# Side-chain swaps in a nanobody against a thioesterase domain-containing protein

How does a binder grip a surface where greasy side chains sit among charged and polar ones? It must cover the nonpolar groups without stripping water from charges that it cannot pair. That is the problem at this site on the thioesterase domain-containing protein of Halioxenophilus aromaticivorans, where helices, strands and loops meet. Every complex here is a computed model, and every outcome is a prediction drawn from such models, not a measurement.

Target sequence: MVVGVVEDWFSEALNWSFQEMHLEHKLGVPTVSIECQFQSACRIGDTIDFSLTLAHLGNSSCTVHIVAQCQDRPVFDTKNILVLTELSAEALVSRPFPESYREKMKPYLEG

Starting nanobody: QVKLQESGGGLVQPGESLTLSCAVSVRIPGVVRRGWYRQAPGKQREMVASIIGRDILEYLDSVKGRFTVSRDNTKNTVKLQMNSLKPEDTAIYYCNAHAMKLYGTQDYWGQGTQVTVSS

Numbering runs sequentially along each chain, not by an antibody scheme. Both chains have a Y108.

All three of the nanobody's binding loops reach the target. In CDR1, P29 rests on target V67 and Q69, and V32 on target Y108. R54 of CDR2 lies against target G111, whose backbone also hydrogen-bonds to framework R71. In CDR3, M100 meets target P107 and Y108, K101 forms a salt bridge with target D49, L102 pairs its backbone with that of target F50, and Y103 hydrogen-bonds to target D8.

Each mutant is built from, and compared with, the incumbent: the best design so far.

## G53D+Y103W

G53D+Y103W ranks far worse than the starting design. Binder G53 in CDR2 grazes the target's tail, L109 to G111, where aspartate would put a negative charge near E110. Tryptophan at 103 removes the hydroxyl available to target D8. The mutant has no reliable pose, so either explanation is an inference.

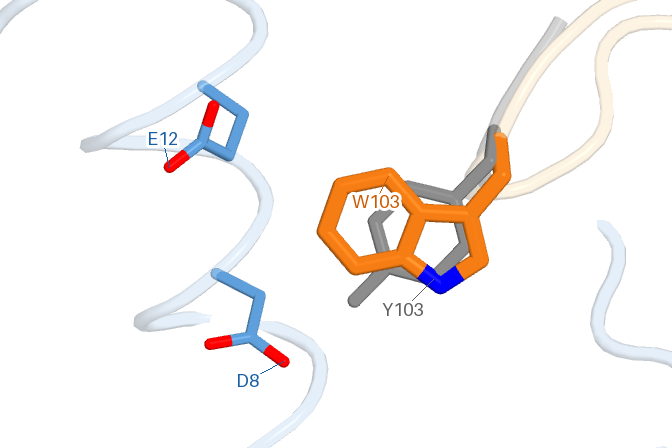
Binder Y103W beside target D8 and E12, with the old side chain gray, the new one orange and target residues blue. Each close-up shows one of several predicted models, with close polar atoms joined by dashes; some don't hold up in repeat predictions, and the text doesn't count them.

## K101Q+L102Y

K101Q+L102Y is predicted to be very harmful. Glutamine cannot keep the salt bridge from binder K101 to target D49, and tyrosine may be too large for the space that L102 occupies against target V5, W9 and F50. No dependable complex emerges to show which matters more.

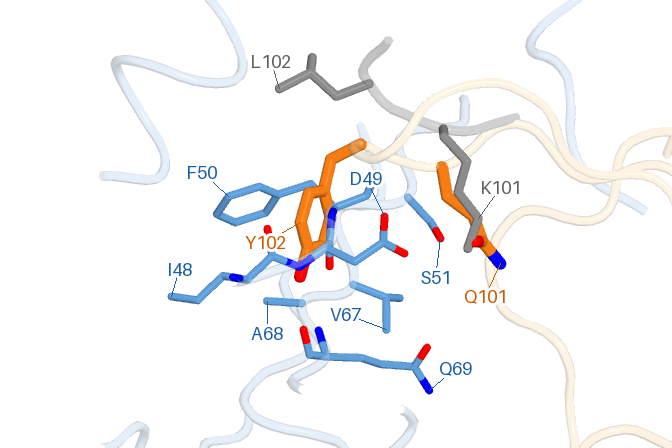
K101Q+L102Y laid onto the incumbent's pose, near target D49, F50, S51 and Q69.

## R54D+M100I

The pair R54D+M100I is computed to be strongly unfavorable, leaving the binder's placement uncertain. R54D reverses a charge beside G111 at the target's acidic end, which could cause repulsion. M100I trades a flexible chain for a shorter, branched one that may fit less well against target P107 and Y108.

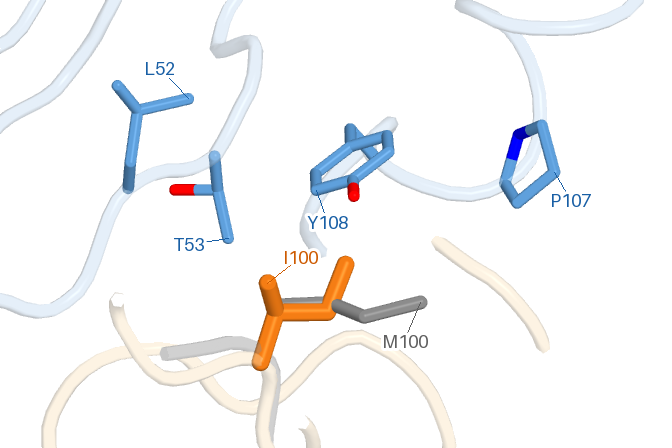
M100I overlaid on the incumbent's pose, with target L52, T53, P107 and Y108.

## G30Y+Y103N

With G30Y+Y103N, the nanobody ranks far worse. Binder G30 only skims target S51 and T53, but light contact need not mean there is room for a ring. Asparagine at 103 is probably too short to reach target D8. Without a trustworthy pose, both ideas remain conjecture.

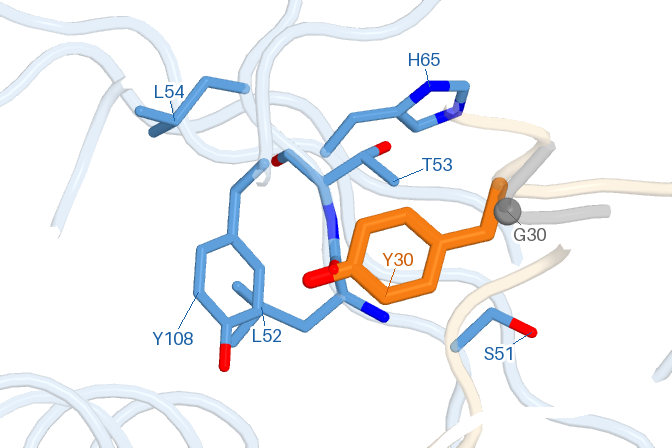
G30Y placed on the incumbent's pose, near target S51, T53 and H65.

## P29T+R34D

P29T+R34D is predicted to be severely harmful, and no settled binding mode is found. Threonine removes the rigid CDR1 ring that lies on target V67 and Q69. Binder R34 hardly reaches target G111, so contacts say little about it, though added negative charge may suit this acidic site poorly.

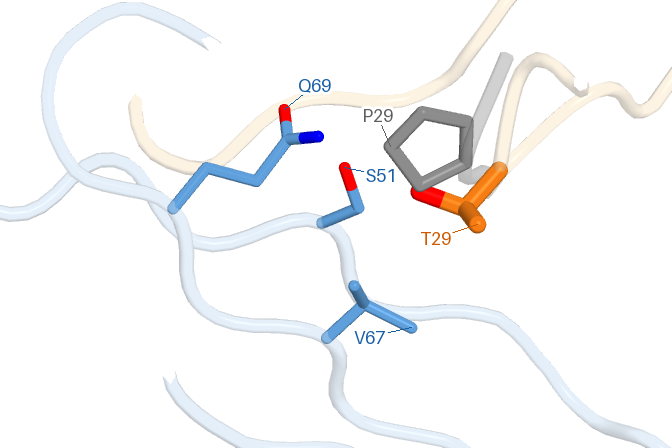
P29T superposed on the incumbent's pose, with target S51, V67 and Q69.

## P29Y+K101R

P29Y+K101R ranks better and becomes the incumbent. Binder Y29 keeps target V67 and Q69 and adds H65 and P74, as suits a broad ring lying across strands. R101 still lies against target D49 and S51, but without the salt bridge.

The pose also shifts. Binder I52 gains target P107 as M100 loses it, and binder R54 now meets target L109, adding a hydrogen bond between their backbones. The gain could come from either swap or from the rearrangement that accompanies them.

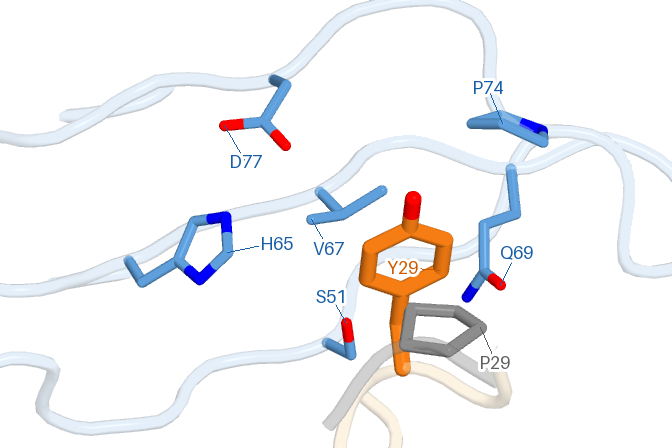
P29Y among target H65, V67, Q69 and P74.

## Y29N+R54F

Against the new incumbent, Y29N+R54F is computed to be highly unfavorable. Small, polar asparagine is unlikely to cover the strand surface beneath binder Y29. Phenylalanine at 54 could in principle keep the backbone bond to target L109, but it removes a positive charge near target E110. The mutant cannot be placed reliably.

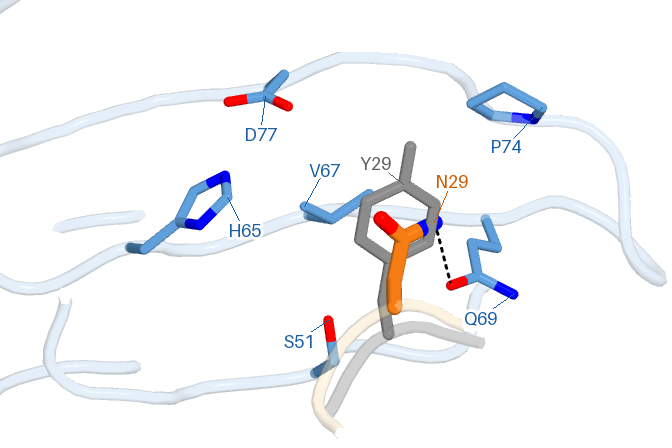
Y29N with target H65, V67, Q69 and P74.

## G30P+Y103P

The G30P+Y103P mutant ranks far worse and lacks a clear pose. Contacts do not explain this: binder G30 only brushes target S51 and T53, and Y103 has no consistent partner in this incumbent. Proline restricts the backbone and removes its amide hydrogen, so either loop may be distorted.

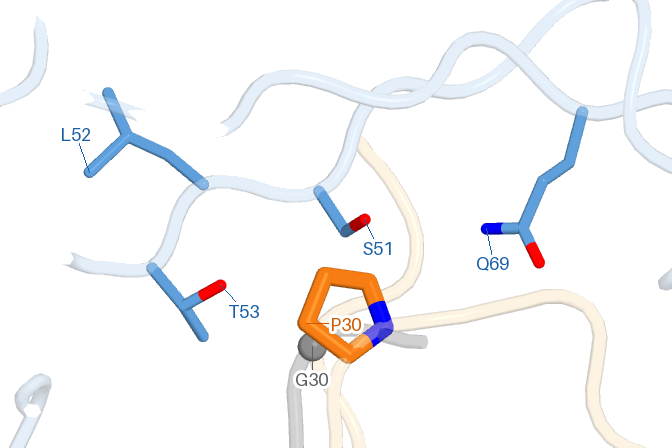
G30P laid onto the incumbent's pose, beside target S51, L52, T53 and Q69.

## Y29F+R101K

Y29F+R101K is predicted to be harmful. Binder F29 holds target V67, Q69 and P74 but loses H65. K101 regains the salt bridge to target D49 and hydrogen-bonds to Q69, while leaving S51. Elsewhere, binder R54 parts from target E110, L102 from target D8, and binder Y108 loses a hydrogen bond to target D72. A restored salt bridge does not guarantee a better interface overall.

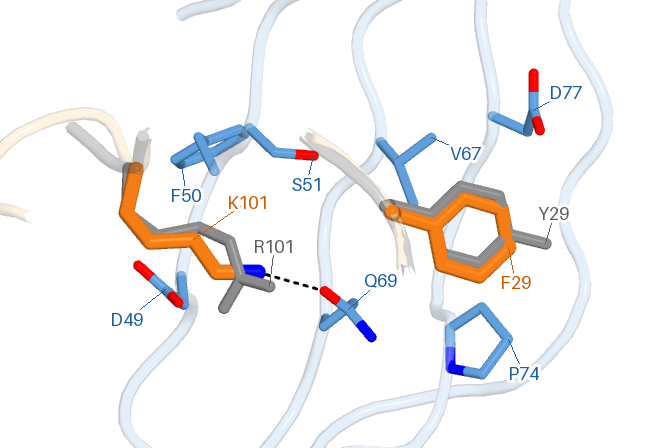
Y29F+R101K with target D49, S51, V67, Q69 and P74.

## G53I+R101L

Together, G53I+R101L are computed to be very unfavorable, with no convincing pose. Isoleucine adds bulk where binder G53 passes close to target K106, P107 and L109. Leucine at 101 offers only hydrocarbon to polar target D49 and S51. Crowding and mismatched polarity are both plausible causes.

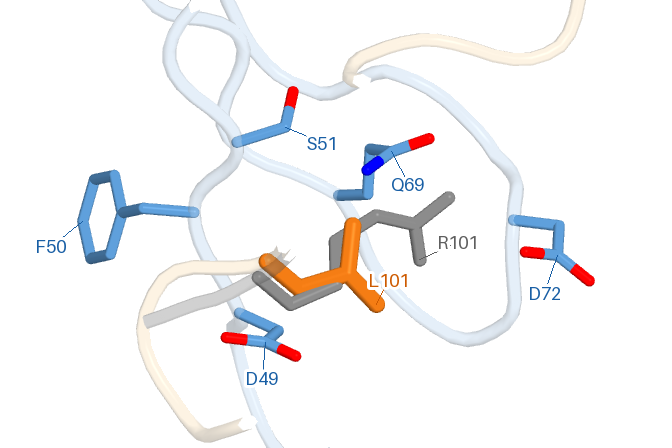
R101L overlaid on the incumbent's pose, near target D49, S51 and D72.

## V32M+L102F

V32M+L102F ranks far worse. Both swaps enlarge hydrophobic side chains already in contact, binder V32 with target Y108 and binder L102 with target D8 and F50. These spots may have little spare room, although the mutant's model is too uncertain to show a clash.

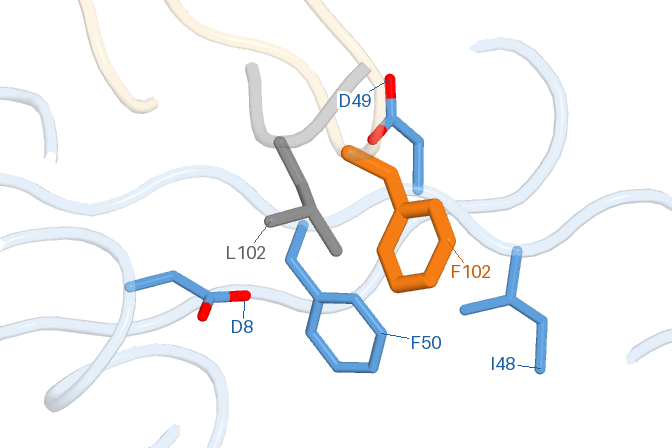
L102F placed on the incumbent's pose, with target D8, I48, D49 and F50.

## G53D+L102R

The combination G53D+L102R is predicted to be very harmful and yields no credible pose. Arginine at binder 102 might seem suited to target D8, but it replaces leucine's compact nonpolar contact with target F50. Every mutant so far that replaces binder G53 has fared badly, though always alongside a second swap.

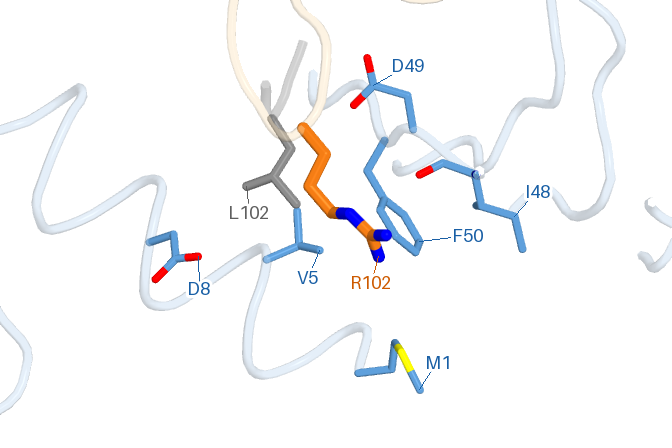
L102R superposed on the incumbent's pose, near target V5, D8, D49 and F50.

## V31L+Y108M

V31L+Y108M is computed to be strongly unfavorable. The binder's Y108, in CDR3, leans on target D72 and hydrogen-bonds to it, a bond that methionine cannot replace. Binder V31 only grazes target T53, so any effect there may involve loop shape. The mutant's own contacts are unresolved.

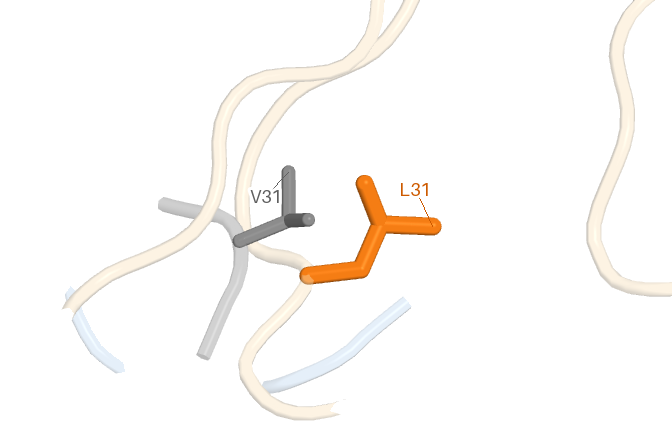
V31L, with no target residue close enough to be drawn.

## Y29P+A99P

Y29P+A99P ranks far worse. Back at proline, binder position 29 retains target V67 and Q69 but gives up H65 and P74. Position 99 has no steady contact before or after, though proline could strain CDR3. Binder I56 picks up target K106 and P107, while binder R54 loses target E110 and binder Y108 loses its bond to target D72.

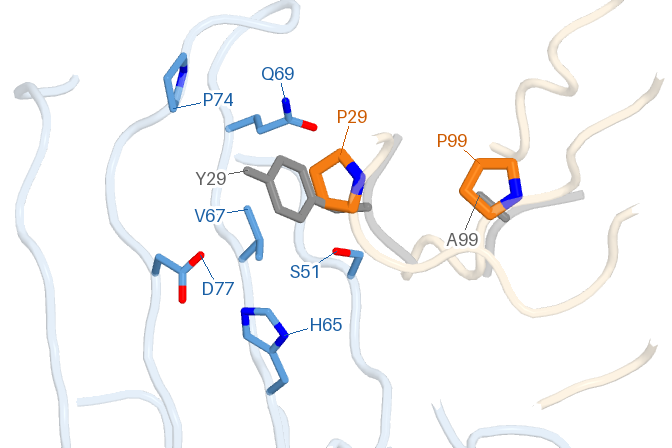
Y29P+A99P with target H65, V67, Q69 and P74.

## R101G+Y108W

R101G+Y108W is predicted to be severely harmful, leaving no well-defined complex. Glycine deletes the side chain that meets target D49 and S51 and may loosen CDR3. Tryptophan at binder 108 stays aromatic, but its different shape may spoil the hydrogen bond to target D72.

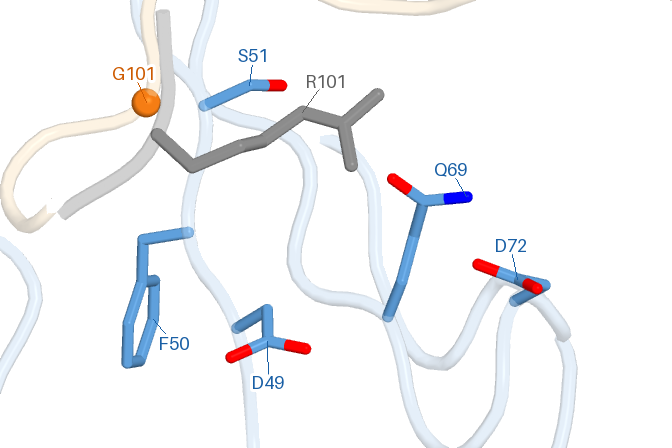
R101G beside target D49, S51, Q69 and D72.

## V31I+M100W

V31I+M100W ranks far better, and both swaps are carried forward. In the outgoing incumbent, binder M100 rests only on target Y108. W100 reaches target V5, W9, S51, L52 and Y108, spanning a largely hydrophobic patch where helices meet a strand. Binder I31, like valine, merely skims target T53, and binder R101 loses its contact with target D49. The broad indole ring is the likelier source of the gain, but neither swap is tested alone.

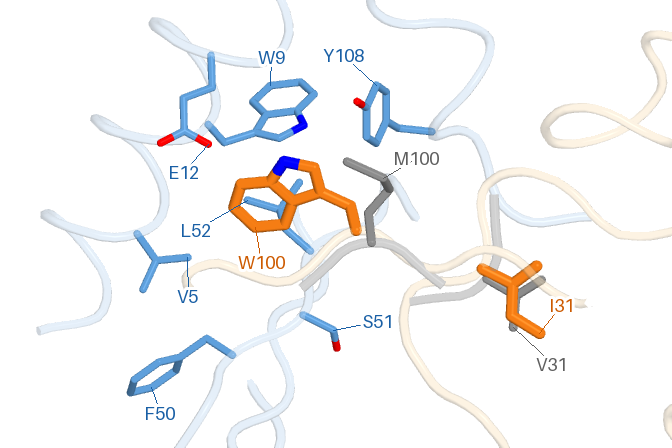
V31I+M100W with target V5, W9, S51, L52 and Y108.

## W100G+Y108W

W100G+Y108W is computed to be highly unfavorable, so the incumbent stands. Glycine would leave the patch around target V5, W9 and L52 uncovered, while Y108W again puts the binder's bond to target D72 at risk. No reliable pose is available to check either inference.

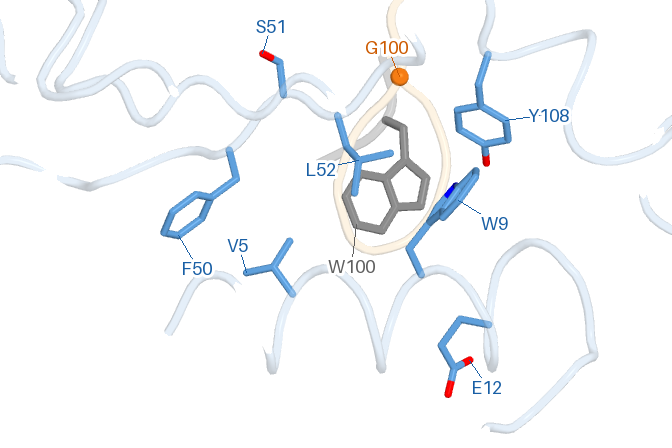
W100G with target V5, W9, S51, L52 and Y108.

## The resulting design

The best design carries P29Y+V31I+M100W+K101R. It ranks far better than the start, and its interface is predicted with confidence.

Final sequence: QVKLQESGGGLVQPGESLTLSCAVSVRIYGIVRRGWYRQAPGKQREMVASIIGRDILEYLDSVKGRFTVSRDNTKNTVKLQMNSLKPEDTAIYYCNAHAWRLYGTQDYWGQGTQVTVSS

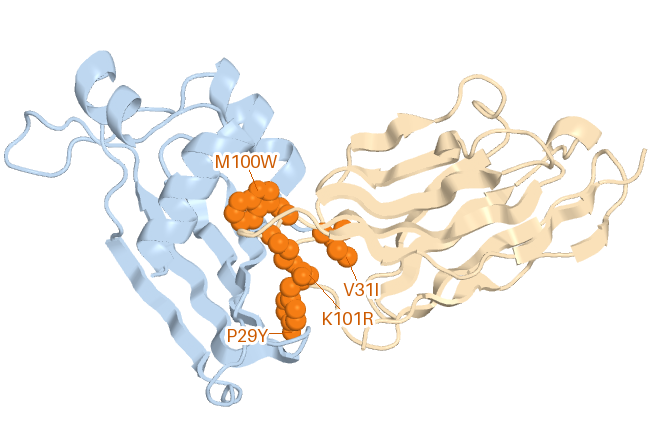
The whole final complex, target pale blue and binder pale orange, with side chains that differ from the start as orange spheres.

## What this target wants from a binder

The predictions favor two large aromatic side chains: tryptophan at binder 100, against target V5, W9, L52 and Y108, and tyrosine at 29, across target V67, Q69 and P74. Each arrives with a partner swap, so its importance is inferred from its contacts. Nearby, modest aliphatic residues appear to suffice, with V32 on target Y108 and L102 on target F50.

Polar contacts surround these. In the final model, binder R101 forms a salt bridge with target D72, which also takes a hydrogen bond from binder Y108. The backbones of binder G53, R54 and L102 pair with those of target P107, L109 and F50, respectively, and the backbone of Y103 bonds to target D49.

With the caution that all swaps come in pairs, the predictions disfavor acidic residues facing the target's tail, replacement of the glycines at binder 30 and 53, extra bulk at 32 and 102, and new loop prolines. They also argue against shrinking 29 or 100, removing the positive charge at 54 or 101, and giving up the binder's tyrosines at 103 and 108.